The target is serine acetyltransferase from Rhodobacterales: MPETKPRMSTIDPVWQRVCDEAVAAIQAEPLLGGLIHSSLLHHPSMERALAYRFSLKLASGEMSEQILREIADEAFSRDPDLGQMARADIMAVFERDPACHRFLQPILFFKGYQAVQAYRIGHWLWTQGRIDLAYFVQMRVSEVFGVDIHPAAKVGRGLMIDHAHSIVIGETAVVGDNVSMLHSVTLGGTGKEDGDRHPKIGNGVLIGAGAKVLGNIHVGHCSRIAAGSVVLHDVPPCSTVAGVPARVVGEAGCAQPSVTMDQLIADQA

The starting binder is a nanobody: QLQLVESGGGLVQAGGSMRLSCAASRNTEKFTVGWHRQAPGKQRELVAKILATIPEYADSVKGRFTISRDNTKNTVYLQMNSLKVEDTAVYYCAAFRGRDFRLYWGQGTQVTVSS

Computed backbone of the complex, before any changes:
Amino acid sequence: MPETKPRMSTIDPVWQRVCDEAVAAIQAEPLLGGLIHSSLLHHPSMERALAYRFSLKLASGEMSEQILREIADEAFSRDPDLGQMARADIMAVFERDPACHRFLQPILFFKGYQAVQAYRIGHWLWTQGRIDLAYFVQMRVSEVFGVDIHPAAKVGRGLMIDHAHSIVIGETAVVGDNVSMLHSVTLGGTGKEDGDRHPKIGNGVLIGAGAKVLGNIHVGHCSRIAAGSVVLHDVPPCSTVAGVPARVVGEAGCAQPSVTMDQLIADQA
Amino acid sequence: QLQLVESGGGLVQAGGSMRLSCAASRNTEKFTVGWHRQAPGKQRELVAKILATIPEYADSVKGRFTISRDNTKNTVYLQMNSLKVEDTAVYYCAAFRGRDFRLYWGQGTQVTVSS
């Protein structure tokens, strides 16, 4: 029996917007028409499109696109939260990145977004006991995108990695929801400990370019780490830290999406 | 920075409809714009929010309320249908953009649903 196409605007408004943008983009740049169609419009769902992007980007002489496609399709099918997180991550990039004007941009052009989705598939493999396959994905993501996130790391939804070069997130790191980081960020160890040795990043933290957060330390929610800082000690919530070694240098504002009532903090000069 | 002005509140009979408007001083497409409500003696609660064209609703209003955005007028709407007495509250428009860690509130508009 022929498959009935669902109405996208009612079922999946994120994917519907991506598809609408793709149609317009093909009209505006015909030279990219093949890429845009094969990456987006050919697919019946966002999950299928993301599985295609995963397989295309990570394929190599060591592992074919077909095998990688099957891995990603299985992951999205068996863990629906992967698709939900992929949507949350797009909306986070759209909200936070002034250069993001369309939902299709993270999927097609922003390798930070692509690296995060690939990490999430690798993490799923890790949780299924497919350890060496997860390591293979980690290696390929690092090689292709310049983003090295250990598959055991726990990363919340709404993650933005801007200008994704030289990102390192270690095995025992925990990254909360709605975290943003720029290029050259390290969440790593000091080299002296075994076990739980990597940072715990609170919700809504912003980590500036080149920052190194080292050790099993807690960075409180909504805090900002200035570019180039070396953070070796816990950071209180809603604080700005800067320097080598980093010190608290001010407040960061504490507007949580669900609870913050302090509109006046943003208006004070 | 960003100013929000709510309008459209008032008195309505149970089962009726009402549309609230949140006019912003500038474009809010990159903001999550939401409607919150506060009934007497209760905490303020999120009712609906929208980022770009992507809505999200509290369970208590799903299917009855619709949030929408008109970027040409810098306005976000809350269409409220099948109103119940328990929907009586002051409704506040809020806007948030996580990059700036800033939350902006309007002054609120009263909605009263009579039985």
């Amino acid at each position: 029996m022929p498959e009935t196409k669902p109405r996208m605007s009612t079922i999946d408004p994120v994917w519907q917007r991506v598809c609408d943008e793709a149609v317009a983009a093909i009209q505006a740049e015909p030279l990219l028409g093949g890429l845009i169609h094969s990456s987006l419009l050919h697919h019946p769902s966002m999950e299928r499109a993301l599985a295609y992007r995963f397989s295309l980007k990570l394929a190599s002489g060591e592992m074919s696109e077909q095998i990688l496609r099957e891995i990603a399709d299985e992951a999205f099918s068996r863990d629906p939260d992967l698709g939900q997180m992929a949507r949350a991550d797009i909306m986070a990039v759209f909200e936070r990145d002034p250069a993001c004007h369309r939902f299709l941009q993270p999927i097609l052009f922003f390798k930070g977004y692509q690296a995060v989705q690939a990490y999430r598939i690798g993490h799923w493999l890790w949780t299924q006991g497919r350890i060496d396959l997860a390591y293979f994905v980690q290696m390929r993501v690092s090689e292709v995108f310049g983003v090295d996130i250990h598959p055991a790391a726990k990363v919340g939804r709404g993650l933005m990695i801007d200008h994704a070069h030289s990102i390192v997130i270690g095995e025992t790191a925990v990254v909360g929801d709605n975290v943003s980081m720029l290029h050259s960020v390290t969440l790593g160890g000091t080299g002296k400990e075994d076990g739980d040795r990597h940072p715990k990043i609170g919700n809504g933290v912003l980590i500036g370019a080149g920052a190194k957060v080292l050790g099993n330390i807690h960075v409180g929610h909504c805090s900002r780490i200035a570019a180039g800082s070396v953070v070796l000690h816990d950071v209180p919530p809603c604080s700005t830290v800067a320097g080598v070694p980093a010190r608290v240098v001010g407040e960061a504002g504490c507007a949580q999406p669900s609870v913050t009532m302090d509109q006046l903090i943003a208006d004070q000069a | 920075q960003l100013q929000l002005v709510e309008s459209g509140g008032g008195l309505v009979q149970a089962g009726g409809s009402m549309r609230l408007s949140c006019a912003a001083s500038r474009n809010t497409e990159k903001f999550t714009v939401g409607w919150h409500r506060q009934a007497p003696g209760k905490q303020r609660e999120l009712v609906a929010k929208i980022l770009a064209t992507i809505p999200e609703y509290a369970d208590s209003v799903k299917g009855r309320f619709t949030i929408s955005r008109d970027n040409t007028k810098n306005t976000v709407y809350l269409q409220m249908n099948s109103l119940k007495v328990e929907d009586t509250a002051v409704y506040y428009c809020a806007a948030f953009r996580g990059r700036d860690f800033r939350l902006y509130w309007g002054q609120g508009t009263q909605v009263t649903v009579s039985s």

The site has two parts. The nanobody's CDR1 and CDR2 lie on a mostly helical patch formed by target P13, V14, R17, M91, F94, E95 and F103. CDR3 runs from the edge of that patch to the target loops around G204, C222 and A255. Residues are numbered sequentially along each chain, not by an antibody scheme. Every structure and every change in binding here is computed, not measured.

The first step pairs K30G in CDR1 with F96Y in CDR3. K30 hydrogen-bonds to the backbone of target F94, D97 and C100, while F96 rests against target A255. The predicted consequence is greatly weakened binding, so the starting design remains the running best. The variant has no reliable pose. Losing the lysine's hydrogen bonds is a plausible cause, but the two replacements cannot be judged separately.

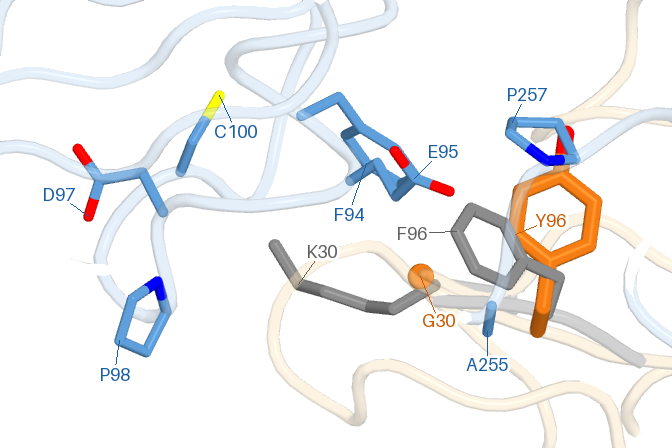
K30G and F96Y laid onto the starting pose near target F94, D97, C100 and A255, with old side chains gray, new ones orange and target residues blue. Here and below, any dashes link polar atoms that lie close in one sampled model; the description keeps to bonds found in a majority of the models.

Next comes T53W in CDR2, where the threonine only grazes target R17. With this replacement, the modelled interaction is severely undermined, and no convincing placement of the nanobody emerges. Probably there is too little room here for an indole.

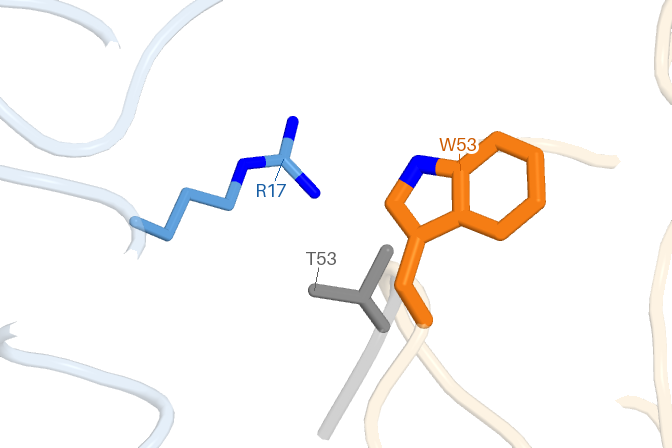
T53W beside target R17.

D100K reverses the charge of a CDR3 residue in marginal contact with target R224. Placed in the running best, it leaves predicted binding about where it was and is not kept. The lysine finds no stable partner, binder R97 loses its hydrogen bond to target E95, and binder F101 leaves target R224. The aspartate seems to gain little from the nearby arginine.

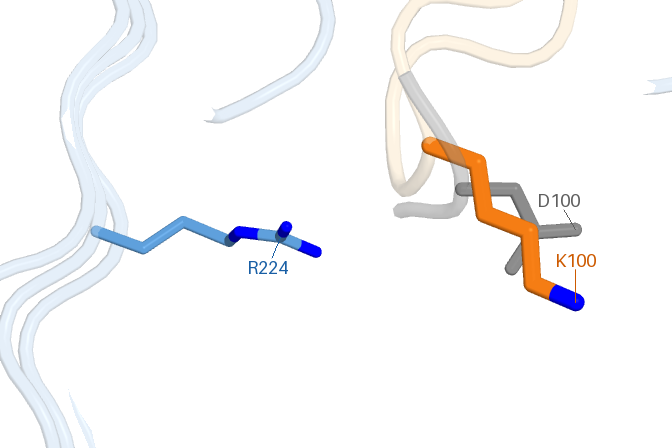
D100K near target R224.

L103V shortens a CDR3 side chain that lies against target T260. The mutant is classed as roughly neutral for predicted affinity, and leucine stays. The pose shifts, the valine meets target I265, and binder F101 trades target G204 for G253. One set of modest contacts apparently substitutes for another.

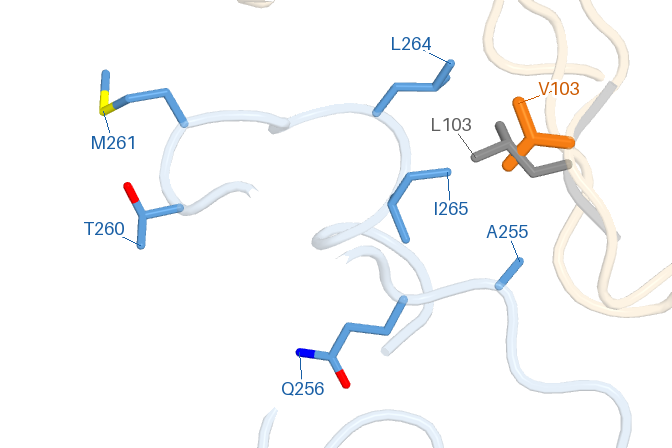
L103V among target A255, Q256, T260, M261, L264 and I265.

Also in CDR3, F101R replaces a ring that sits against target G204, C222 and R224. The predicted effect on affinity is beneficial, and this becomes the running best. The arginine hydrogen-bonds to the backbone of target G204 and C222 and leans on G253. Loops often leave carbonyls exposed, which may explain why a hydrogen-bond donor suits this spot better than a phenyl ring.

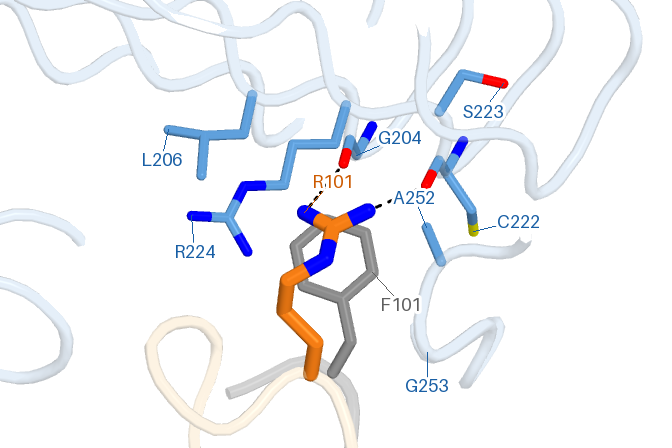
F101R with target G204, C222, R224, G253 and their neighbours.

The next step combines I54W with R101T. In CDR2, I54 nestles among target P13, V14, M91 and F103, while R101 makes the backbone bonds just described. We'd expect this variant to bind far more weakly than the running best, and it is dropped. There is no trustworthy pose to inspect. Tryptophan may overfill the hydrophobic pocket, threonine may fall short of the loops, or both.

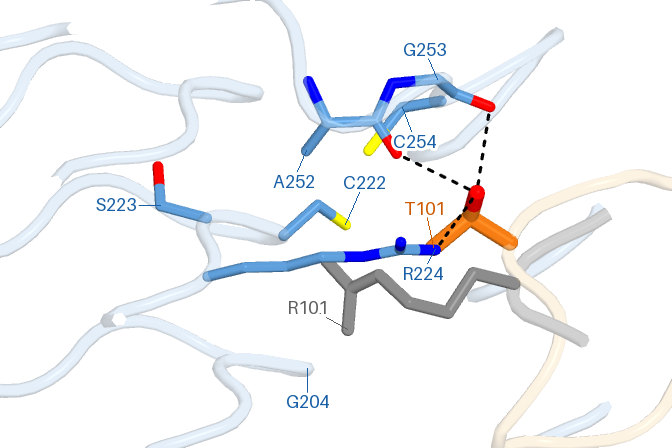
R101T near target G204, C222, A252 and G253.

T32W enlarges a CDR1 residue that touches target M261. The computed consequence is stronger binding, and the replacement is carried forward. The tryptophan lies against target M91 and E95, and binder P55 gains a contact with target P13. The broad ring probably helps by covering more of the helical patch, where methionine makes a good partner for an aromatic face.

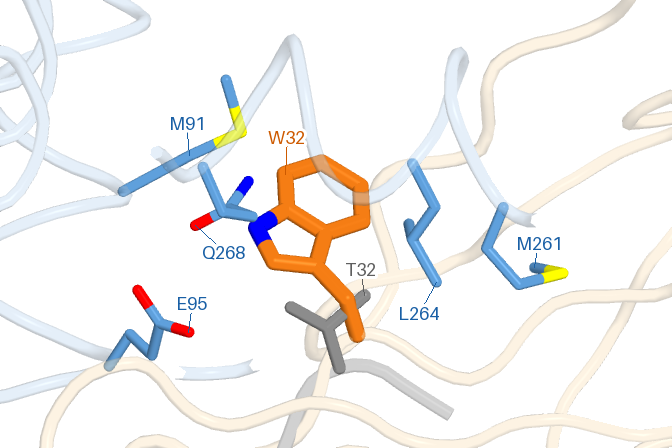
T32W with target M91, E95, M261, L264 and Q268.

L51Y alters a CDR2 leucine seated on target M91, F94 and E95. Owing to this replacement, the predicted interaction is badly undermined, so leucine stays. The variant has no dependable pose, but a likely explanation is that a long, rigid ring with a polar tip fits poorly where leucine is snug.

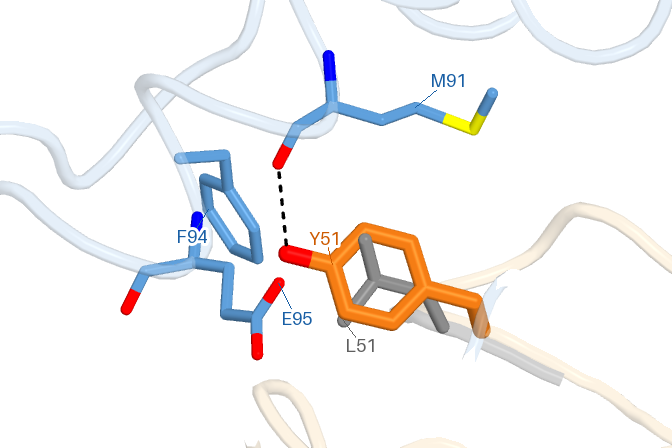
L51Y against target M91, F94 and E95.

L103I moves the branch point of the CDR3 leucine, which now contacts target M261. In the running best, it leaves modelled binding essentially unchanged and is not adopted. The isoleucine touches target A255 instead. As with valine, an aliphatic side chain seems able to change partners here at little cost or gain.

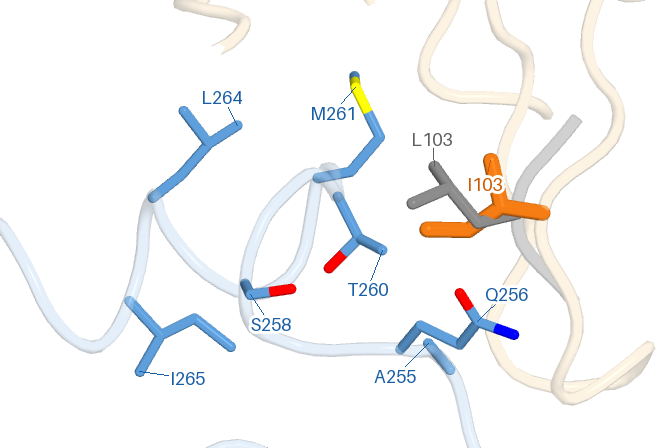
L103I near target A255, T260, M261 and I265.

K49L and I54M come together in CDR2. K49 brushes target L264 and Q268, and I54 occupies its hydrophobic pocket. The double mutant is predicted to be strongly affinity-reducing and is discarded. The leucine meets target M261 and L264, and the methionine keeps the isoleucine's partners. Binder W32 gains target M261, while binder L51 loses target E95. These contacts do not explain so large a loss, and neither replacement can be singled out.

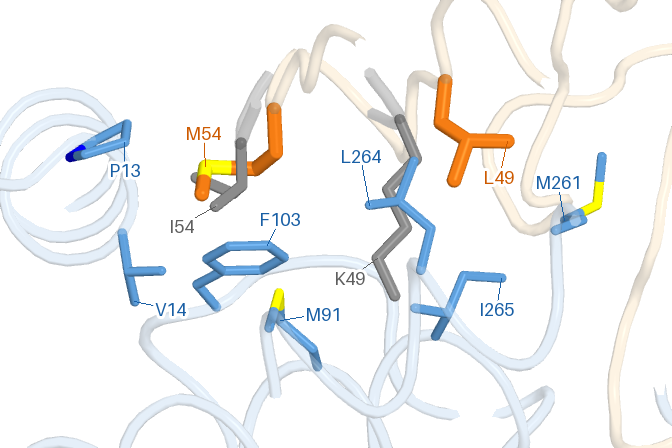
I54M and K49L with target P13, V14, M91, F103, M261, L264 and I265.

D100K is then tried in the present background, where the aspartate has no persistent contact with the target. No appreciable effect on affinity is expected, and the running best stands. The lysine is equally unengaged, though binder H36 picks up target L264. The charge at this position appears to matter little.

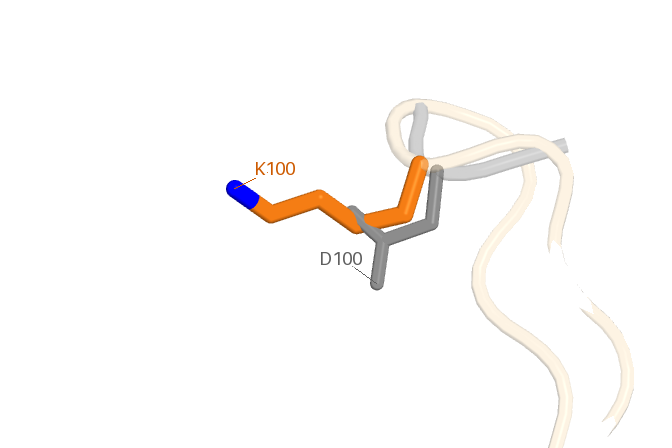
D100K, with no target residue close enough to be drawn.

A52V adds two methyl groups to a CDR2 alanine tucked against target F94 and F103. For this variant we'd expect much weaker binding than the running best's, so alanine stays. The valine touches target R17 and F94 but no longer F103, and binder E29 comes off target F94. The space probably fits only a small side chain, with anything branched disturbing its neighbours.

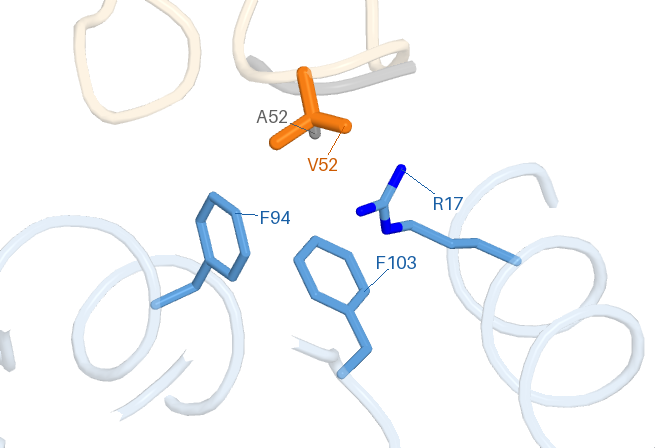
A52V among target R17, F94 and F103.

G98S and L103Y change CDR3 at two points. G98 hydrogen-bonds through its backbone to target E95, and L103 rests on target M261. The predicted consequence is strengthened binding, and both enter the running best. The serine keeps the backbone bond, adds another hydrogen bond to E95 and contacts target R96, while the tyrosine lies against target A255 and P257. As the pose shifts, binder R101 gains target A252 and binder R97 loses its bond to the E95 backbone. Either the serine's hydroxyl or the ring against proline could account for the gain.

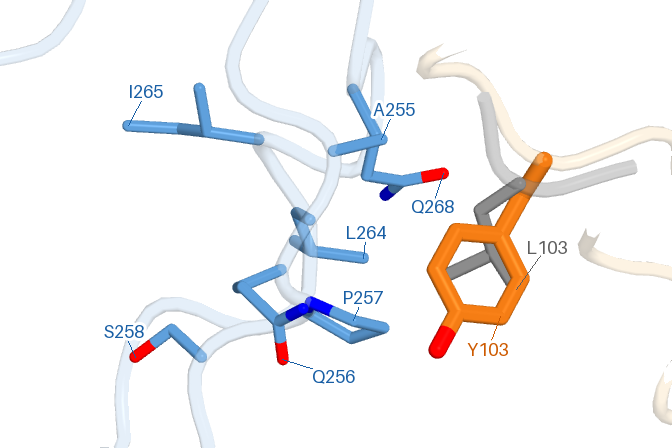
L103Y with target A255, P257 and nearby residues.

I54V is paired with R102P. I54 still fills its pocket, and R102 in CDR3 only skims target A255 and Q268. With these replacements, the computed interaction is sharply undermined, and neither is kept. Valine retains the pocket contacts, while proline has no lasting partner. The pose shifts and CDR3 loosens: F96 leaves target A255, S98 leaves target R96, and R101 loses its bond to target C222. Proline may distort the loop, although the smaller valine could also contribute.

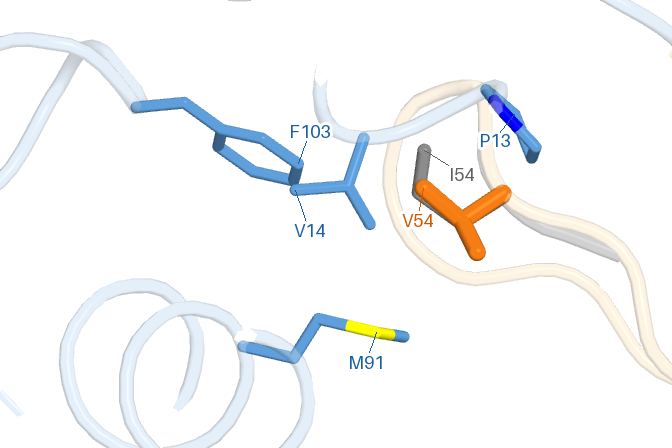
I54V among target P13, V14, M91 and F103.

L51F revisits the leucine on target M91, F94 and E95. Placed in the running best, it shifts predicted binding unfavorably and is set aside. Phenylalanine touches the same residues, but binder S98 loses target R96, and binder R101 gives up target A252 for contacts with G204 and G253. Taken with the tyrosine result, this suggests that aromatic bulk fits poorly here even without a hydroxyl.

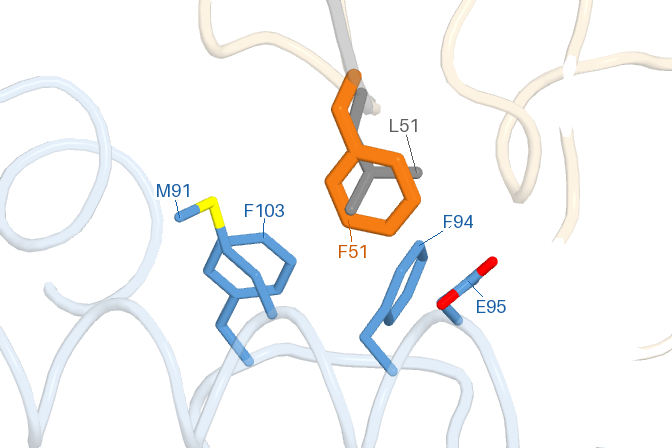
L51F with target M91, F94, E95 and F103.

R97Q removes the charge from a CDR3 residue that now only brushes target E95. The mutant is classed as about neutral for predicted affinity and is not taken up. Glutamine touches E95 just as lightly, and binder R101 no longer lies snugly against target A252. The arginine's charge at position 97 seems to add little in this pose.

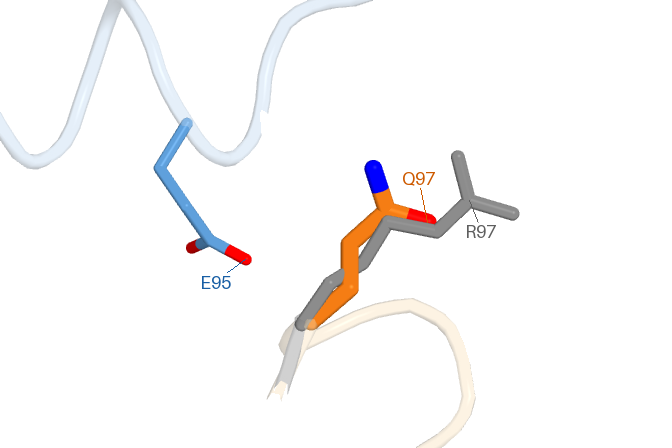
R97Q beside target E95.

The best design overall carries T32W, G98S, F101R and L103Y, and is predicted to bind far better than the start: QLQLVESGGGLVQAGGSMRLSCAASRNTEKFWVGWHRQAPGKQRELVAKILATIPEYADSVKGRFTISRDNTKNTVYLQMNSLKVEDTAVYYCAAFRSRDRRYYWGQGTQVTVSS

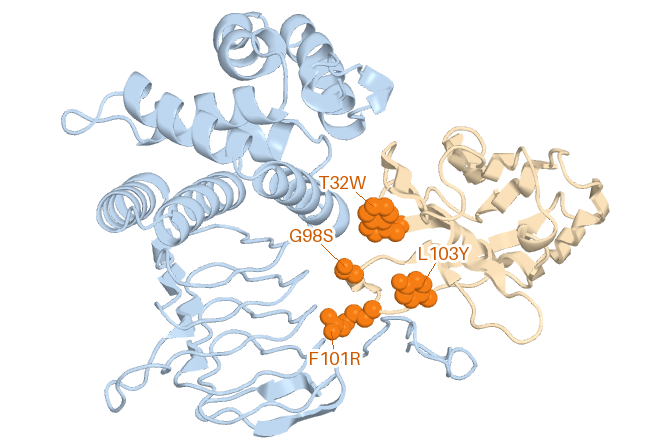
The final complex, with the target pale blue, the binder pale orange and the side chains that differ from the start as orange spheres.

On the helical patch, the predictions favor closely fitted hydrophobic side chains from the binder: leucine at 51, alanine at 52, isoleucine at 54, and tryptophan at 32 over target M91. Beside these, binder E29 forms a salt bridge with target R17 and binder K30 bonds to the target backbone, though neither is varied alone.

In CDR3, they favor arginine at 101 to donate hydrogen bonds to the target's loop backbone, finally at C222, A252 and G253. Serine at 98 and tyrosine at 103 are favored as a pair, one bonding to target E95 and the other joining binder F96 on target A255. The changes tried at binder 97 and 100, like the aliphatic swaps at 103, make little predicted difference.

The predictions argue against aromatic rings at binder 51, tryptophan at 53 and valine at 52. Every variant that alters I54, removes the lysine at 30 or 49, or puts proline at 102 also fares much worse, though each carries two replacements. Added bulk is favored where it appears to cover fresh target surface, and disfavored in the CDR2 stretch that already seems to fit.